# Shaping a minibinder against a PASTA domain-containing protein

The target is a PASTA domain-containing protein from Pseudonocardiaceae, possibly a single domain of it: MLKLALGVTLAAVATSCAPSQLGSTPGATPAPGHTTTTARPVEHWTMPNLVGSGLQDAQDAIQKLTGNVVFFTSSHDVSGQGRHQILDRNWKVCDQNIAAGQQIQVGVKIDFGVVKTTEKCP

The starting design is an 80-residue minibinder: EEEFEIDEEEYKQQREYYLKNKKRIRKIYKKLPPEVKKLFYKFMKNEDLDENVEDFKHLSNEDFDVFKHFLRYKRYKYGQ

Backbone model:
Amino acid sequence: MLKLALGVTLAAVATSCAPSQLGSTPGATPAPGHTTTTARPVEHWTMPNLVGSGLQDAQDAIQKLTGNVVFFTSSHDVSGQGRHQILDRNWKVCDQNIAAGQQIQVGVKIDFGVVKTTEKCP
Amino acid sequence: EEEFEIDEEEYKQQREYYLKNKKRIRKIYKKLPPEVKKLFYKFMKNEDLDENVEDFKHLSNEDFDVFKHFLRYKRYKYGQ
């Protein structure tokens, strides 16, 4: 009956209102009218080459790279069959919409073109 | 014995997405064929889904991406 880790549901989630991370780069950086605008203070990362990786591994790599700041990615079937990726471990990456070496930042939309692991990339 | 594993960050992200999109998710859910319940139960039990994804073929890729967040949220919330 002490599965009432009910208290757990309250404590863990509701109160993580970002105590320390909100102050970093809210985008409202008050540049005093200097070159601050050219040196974007927004955290960014270099897009890795994930072509050939399993789709689950590619998503995990983006999460690890960005410290979960970029958490969700999307995918689509490049075989022409219009299939949906229900279990990411069954799919592999054939292309990525952001080329390896490009900079990515919060709010980026990363999309992987995929086929099943047993198929050839087109 | 069903596994009930919660990744706290995954749960948080899926819950926030679900709450922001629940009207759209409900609309998508109403469009699903009755047999999708069978896939839903398999997913909720953490069973391997067949690579045959024909049951979702009527959804656009965009709608499926939205619905996928709902499936993952429900899996984490109920662990069933």
């Amino acid at each position: 009956m002490l599965k009432l880790a009910l208290g757990v549901t309250l404590a863990a989630v509701a109160t993580s209102c970002a105590p320390s991370q909100l102050g970093s780069t809210p985008g409202a950086t008050p540049a005093p009218g200097h070159t601050t605008t050219t040196a974007r203070p927004v955290e960014h990362w270099t897009m890795p080459n994930l072509v050939g990786s399993g789709l689950q591994d590619a998503q995990d790599a983006i999460q690890k790279l960005t410290g979960n700041v970029v958490f969700f990615t999307s995918s689509h079937d490049v075989s022409g069959q219009g299939r949906h990726q229900i279990l990411d471990r069954n799919w592999k990456v054939c292309d990525q919409n952001i080329a390896a070496g490009q900079q990515i930042q919060v709010g980026v939309k990363i999309d992987f073109g995929v086929v099943k692991t047993t198929e050839k990339c087109p | 014995e069903e596994e009930f594993e919660i990744d706290e960050e995954e749960y948080k992200q899926q819950r926030e997405y679900y709450l922001k999109n629940k009207k759209r998710i409900r609309k998508i859910y109403k469009k699903l064929p009755p047999e999708v319940k069978k896939l839903f139960y398999k997913f909720m039990k953490n069973e391997d889904l067949d690579e045959n994804v024909e049951d979702f073929k009527h959804l656009s890729n965009e709608d499926f991406d939205v619905f996928k967040h709902f499936l993952r949220y429900k899996r984490y919330k109920y662990g069933q």

Binder helix 1 lies against a target loop bearing Asn68, Phe71 and Phe72. Helix 2 and the following binder loop meet the target stretch from His84 to Arg89, and that loop also reaches target Lys116. Helix 3 spans both patches. All structures and binding effects here are model predictions, and experiments might show otherwise.

## Helix 1 and the binder loop

The first candidate combines Gln13Glu, Val53Ile, Asn61Ile and Asp65Glu. Binder Gln13 rests against target Phe71 and Phe72, Val53 meets target Ile86, Asn61 grazes target His84, and Asp65 has no steady partner. The candidate scores far below the start. It cannot be placed reliably on the target, and no single replacement can be blamed.

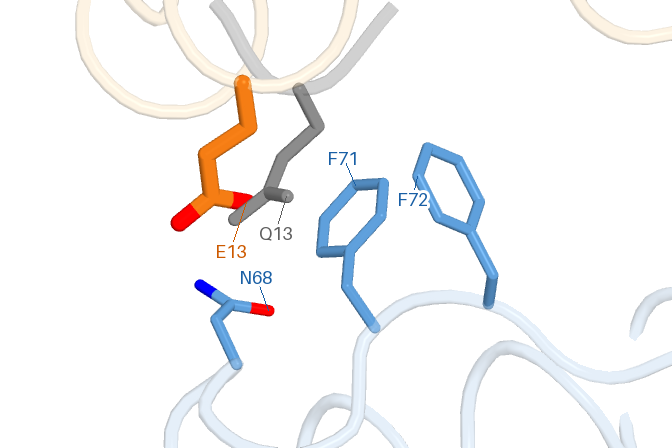
Gln13Glu overlaid on the earlier pose, with the old side chain gray, the new one orange, and target Asn68, Phe71 and Phe72 blue. Dashes in these pictures mark polar contacts in a single prediction; the description keeps to bonds found in a majority of the models.

Phe56Tyr adds a hydroxyl to a loop residue that contacts target Ile86 and hydrogen-bonds through its backbone to target His84. It scores about level with the start and is not kept. Tyrosine preserves both interactions and leans on His84, perhaps offsetting binder Leu49's lost contact with Ile86.

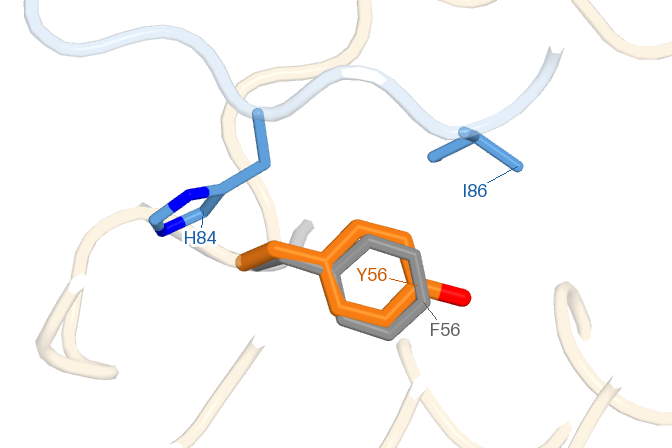
Phe56Tyr beside target His84 and Ile86.

Next come Gln13Asp, Gln14Glu, Asn61Ala and His69Lys. Binder Gln13, Gln14 and His69 surround target Phe72, while Asn61 skims target His84. The set is computed to be strongly unfavorable. No dependable binding mode emerges, possibly because clustered charges suit an aromatic patch poorly.

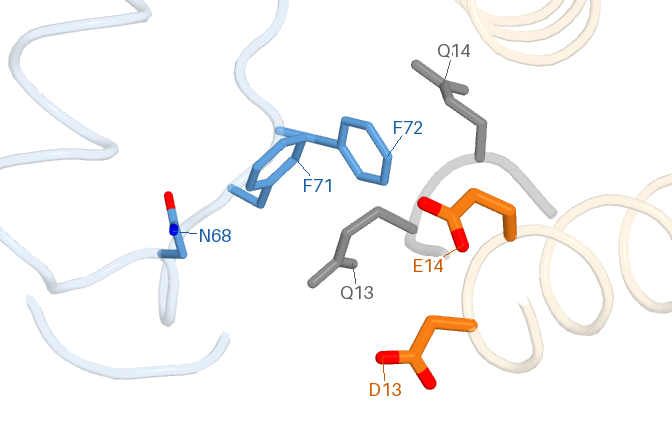
Gln13Asp and Gln14Glu overlaid on the earlier pose, near target Asn68, Phe71 and Phe72.

Another candidate carries Glu9Asp, Glu51Ala, Asn52Gln and Arg72Ala. Binder Glu9 touches target Asn68, Glu51 forms a salt bridge with target Lys116, Asn52 brushes that lysine, and Arg72 pairs with target Asp88. It scores far below the start. Its placement is uncertain, and removing the salt bridges may contribute.

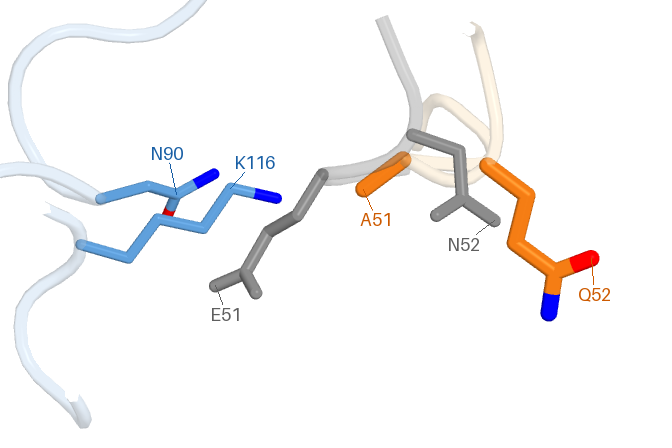
Glu51Ala and Asn52Gln overlaid on the earlier pose, near target Asn90 and Lys116.

Lys57Met removes a loop charge that scarcely reaches target His84. The computed effect is neutral, so lysine stays. Methionine only grazes target Gln81 and Gly82, probably too lightly to matter, while binder Leu49 and Glu51 lose some packing.

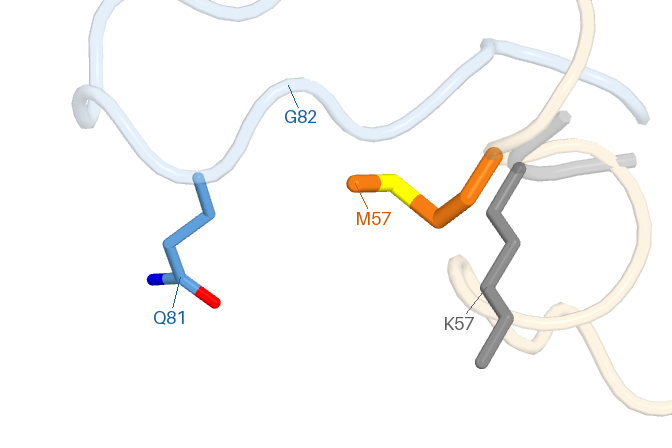
Lys57Met beside target Gln81 and Gly82.

## Where the loop meets helix 3

Asp48Arg, Leu59Ala, Asn61Leu and Asp65Leu arrive together. Binder Asp48 pairs with target Arg89, the Leu59 backbone hydrogen-bonds to target His84, and Asn61 and Asp65 make little or no contact. The combination is computed to be highly unfavorable. It yields no reliable complex; repulsion between the arginines is one possible cause.

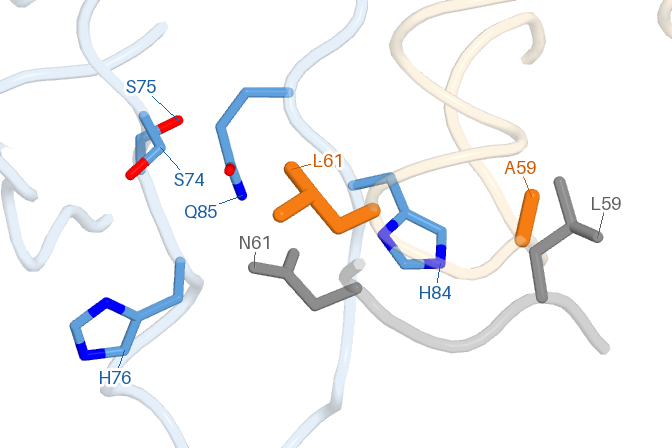
Asn61Leu and Leu59Ala overlaid on the earlier pose, near target Ser74, His76 and His84.

The next candidate joins Glu10Gly, Leu59Gly, Phe64Leu and His69Glu. Binder Glu10 and His69 touch target Phe71 and Phe72 respectively, Leu59 bonds to target His84, and Phe64 covers target His84 through Ile86. It scores below the start. Its position is unresolved, and the flexible glycines or the lost ring could be responsible.

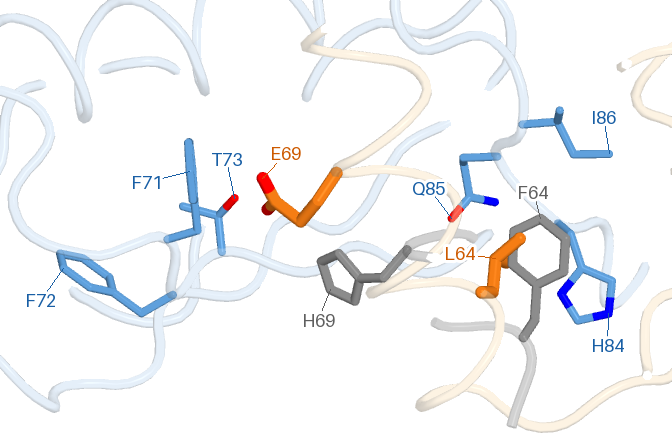
Phe64Leu and His69Glu with target Phe71, Phe72, His84 and Ile86.

Leu59Ser alone puts a small polar side chain on the residue whose backbone bonds to target His84. This is computed to be strongly unfavorable, with no trustworthy placement. Since serine has the same backbone, leucine's hydrophobic side chain probably holds the binder loop in shape.

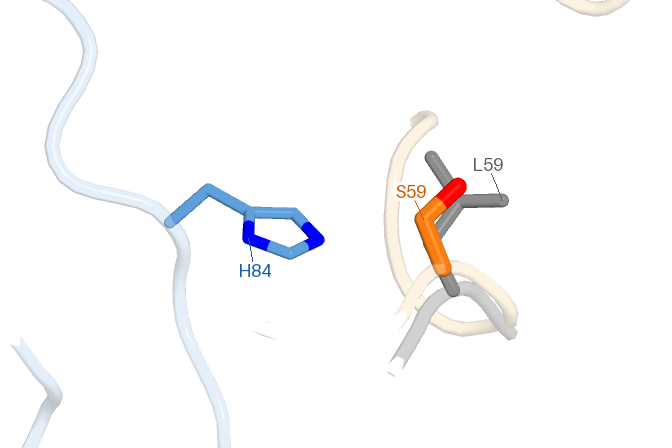
Leu59Ser beside target His84.

## Around the target's aromatic pair

Glu9Phe and His69Trp enlarge binder residues touching target Asn68 and Phe72, respectively. The pair scores about even with the start and is set aside. The binder shifts: Phe9 still meets target Asn68, Trp69 covers both target phenylalanines, and Gln14 moves from target Phe72 to Phe71. The bulk seems to rearrange packing without improving it.

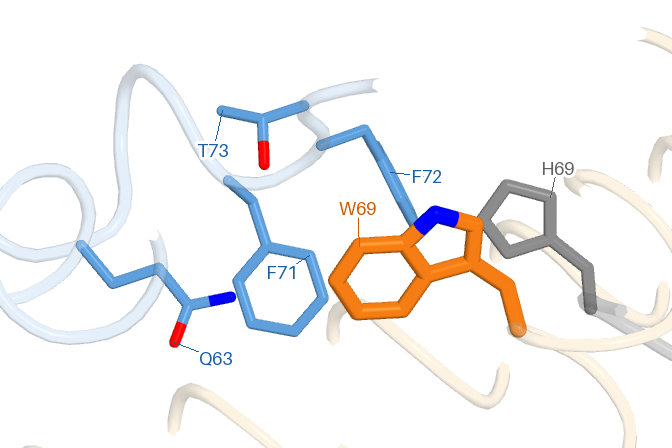
His69Trp with target Gln63, Phe71, Phe72 and Thr73.

Tyr17Leu replaces a helix 1 ring in faint contact with target Phe72. The candidate scores far below the start and has no well-defined placement. So light a contact does not explain the loss, though tyrosine may support the binder's own fold.

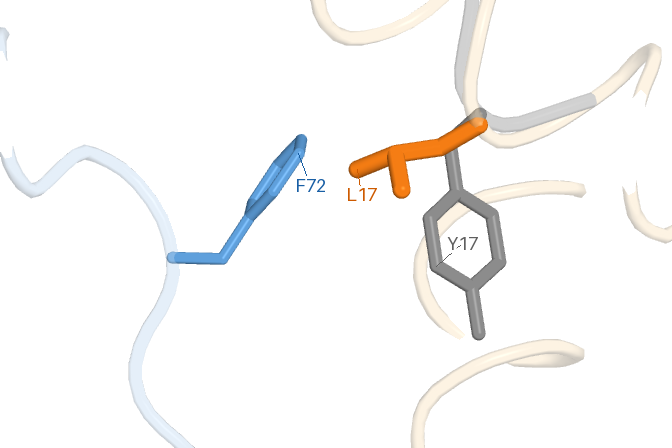
Tyr17Leu overlaid on the earlier pose, beside target Phe72.

Gln14Leu and Asp55Glu alter a helix 1 residue lying against target Phe72 and a loop residue with no steady partner. The pair is computed to be favorable, giving a new best design so far. Leu14 keeps the Phe72 contact, and Glu55 remains unengaged. Binder Glu51 takes over from Val53 against target Ile86, Leu49 eases off target Leu87, and Arg72 loses its salt bridge. Nonpolar leucine plausibly suits the aromatic ring better, but neither replacement is tested alone.

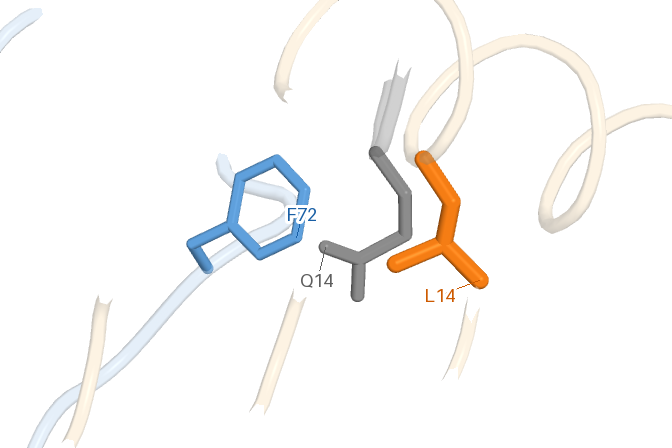
Gln14Leu beside target Phe72.

## The His84–Leu87 stretch and its flanks

Leu49Ile moves the branch point of a loop residue now just brushing target Ile86 and Leu87. It scores level with the best design so far and is dropped. Isoleucine settles against Leu87, suggesting that either hydrophobic shape serves.

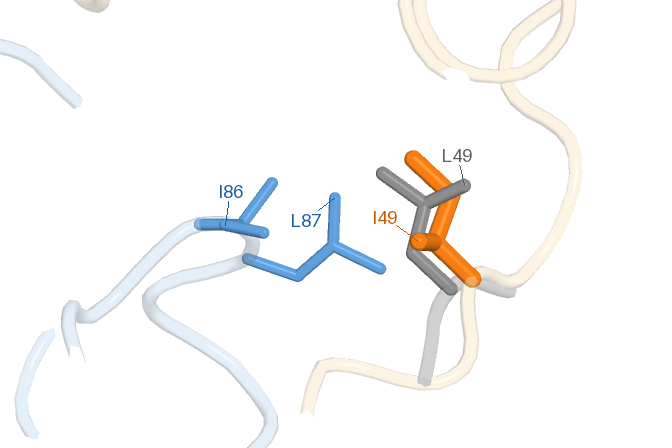
Leu49Ile with target Ile86 and Leu87, the old binder overlaid on the new pose.

Phe56Leu exchanges the ring against target Ile86 for a smaller, branched side chain. It scores above the best design so far and is carried forward. The Ile86 contact and the backbone bond to target His84 persist. Binder Leu49 regains target Leu87 and Lys57 hydrogen-bonds to the target Gln81 backbone, although Glu51 loses packing against target Lys116. Leucine may let the loop seat more closely than either aromatic residue does.

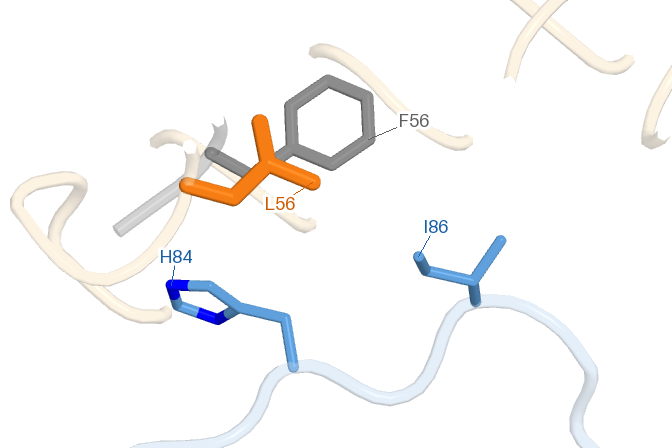
Phe56Leu beside target His84 and Ile86.

Glu9Thr and Gln13Lys change the helix 1 residues facing target Asn68 and the aromatic pair, respectively. They are computed to make little difference and are not adopted. Thr9 retains target Asn68, while Lys13 keeps only target Phe71, so these positions appear to allow some variation.

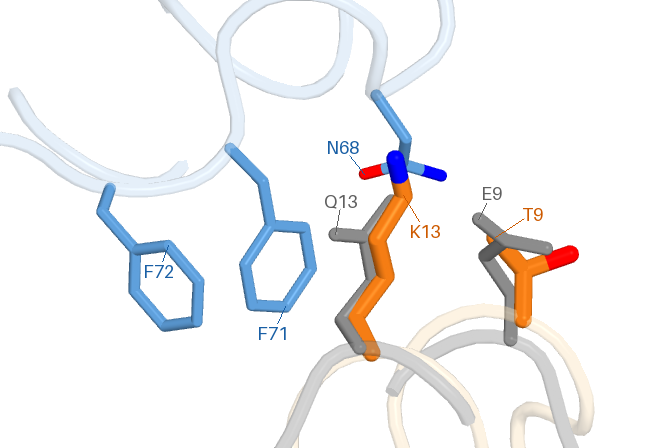
Gln13Lys and Glu9Thr with target Asn68, Phe71 and Phe72.

Glu9Asp and Gln13Lys alter those same contacts, now alongside Asn52Asp and Phe64Trp. Binder Asn52 lightly touches target Arg83, and Phe64 lies across target His84, Gln85 and Ile86. The set is computed to be favorable, and all four replacements are kept.

Asp9 hydrogen-bonds to target Asn68, Lys13 rests on target Asn68 and Phe71, and Asp52 forms a salt bridge with target Lys116. Trp64 preserves the packing and adds a hydrogen bond to the target Gln85 backbone, presumably through its indole NH. Binder Glu10 also bonds to target Gln63, while Leu14 and Arg72 reach target Phe71. Better polar pairing may explain the gain, but the credit belongs to the group.

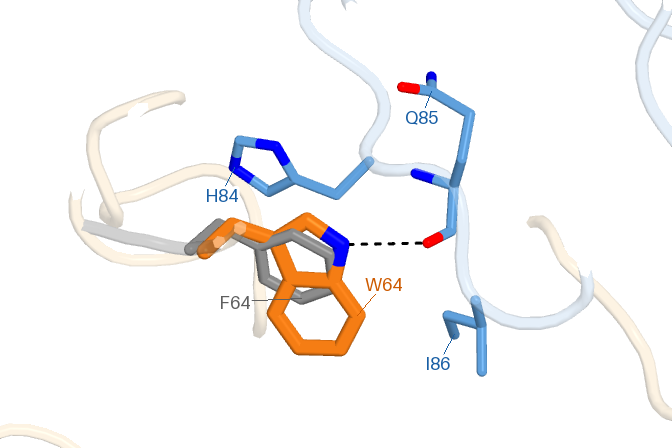
Phe64Trp with target His84, Gln85 and Ile86.

Leu56Met places a longer, unbranched chain at the loop's contact with target Ile86. It scores far below the best design so far. Local interactions survive and others appear, including packing against target His84, but binder Glu10, Asn46 and Leu49 lose interactions with target Gln63, Arg89 and Ile86, respectively. Flexible methionine may brace the loop less well than leucine or a ring, though the contacts hardly explain so large a drop.

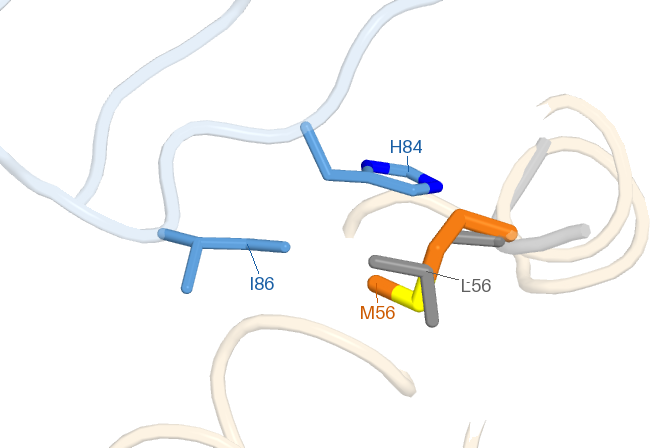
Leu56Met beside target His84 and Ile86.

Trp64Phe and Lys74Tyr both fall in helix 3, where Trp64 covers target His84 through Ile86 and Lys74 has no steady partner. The pair is computed to be unfavorable. Phe64 keeps the packing without the bond to target Gln85, Tyr74 stays unengaged, and binder Glu10 loses its bond to target Gln63. This suggests the indole matters, although Lys74Tyr could contribute.

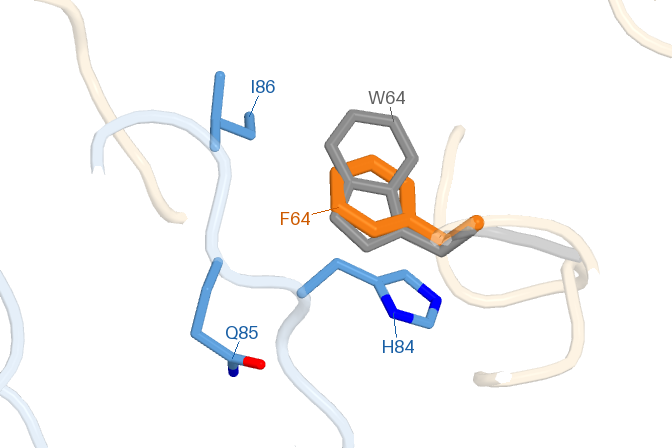
Trp64Phe with target His84, Gln85 and Ile86.

Leu59Asn introduces a polar side chain of similar size where the binder backbone bonds to target His84. It scores far below the best design so far, with no reliable placement. Together with the serine result, this implies that the position needs hydrophobic character.

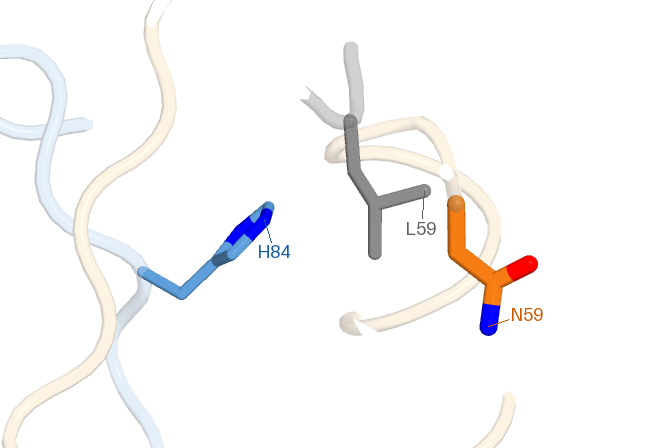
Leu59Asn beside target His84.

## The whole interface

The best design overall carries Glu9Asp, Gln13Lys, Gln14Leu, Asn52Asp, Asp55Glu, Phe56Leu and Phe64Trp. It scores far above the start, and its interface is predicted with confidence.

Its sequence is: EEEFEIDEDEYKKLREYYLKNKKRIRKIYKKLPPEVKKLFYKFMKNEDLDEDVEELKHLSNEDWDVFKHFLRYKRYKYGQ

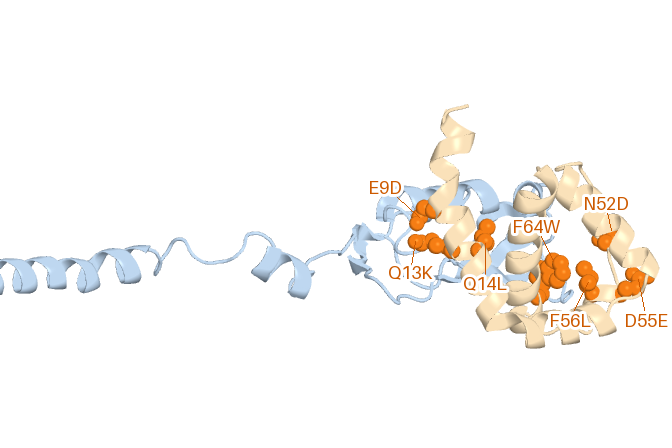
The final complex, with the target pale blue, the binder pale orange, and side chains that differ from the start as orange spheres.

The predictions favor a binder that covers two hydrophobic patches. Target Phe71 and Phe72 take nonpolar and aromatic surfaces from binder Leu14, Tyr17 and His69. Target Ile86 and Leu87 take binder Phe43, leucine or isoleucine at 49, and leucine at 56. Tryptophan at 64 appears to add a useful bond to the target backbone, though it is never tested alone.

Around these patches, the favored design supplies polar partners: binder Asp9 for target Asn68, Glu10 for target Gln63, Glu51 for target Asn90 and Trp91, Asp52 for target Lys116, and Lys68 for target Asp88. The backbones of binder residues 56 and 59 hold target His84.

The predictions disfavor polar replacements of binder Leu59, methionine at 56 and leucine at 17. Less certainly, since the evidence comes from combined replacements, they also disfavor acidic residues at 13 and 14, a positive charge at 48, and trimming Glu51 and Arg72 to alanine.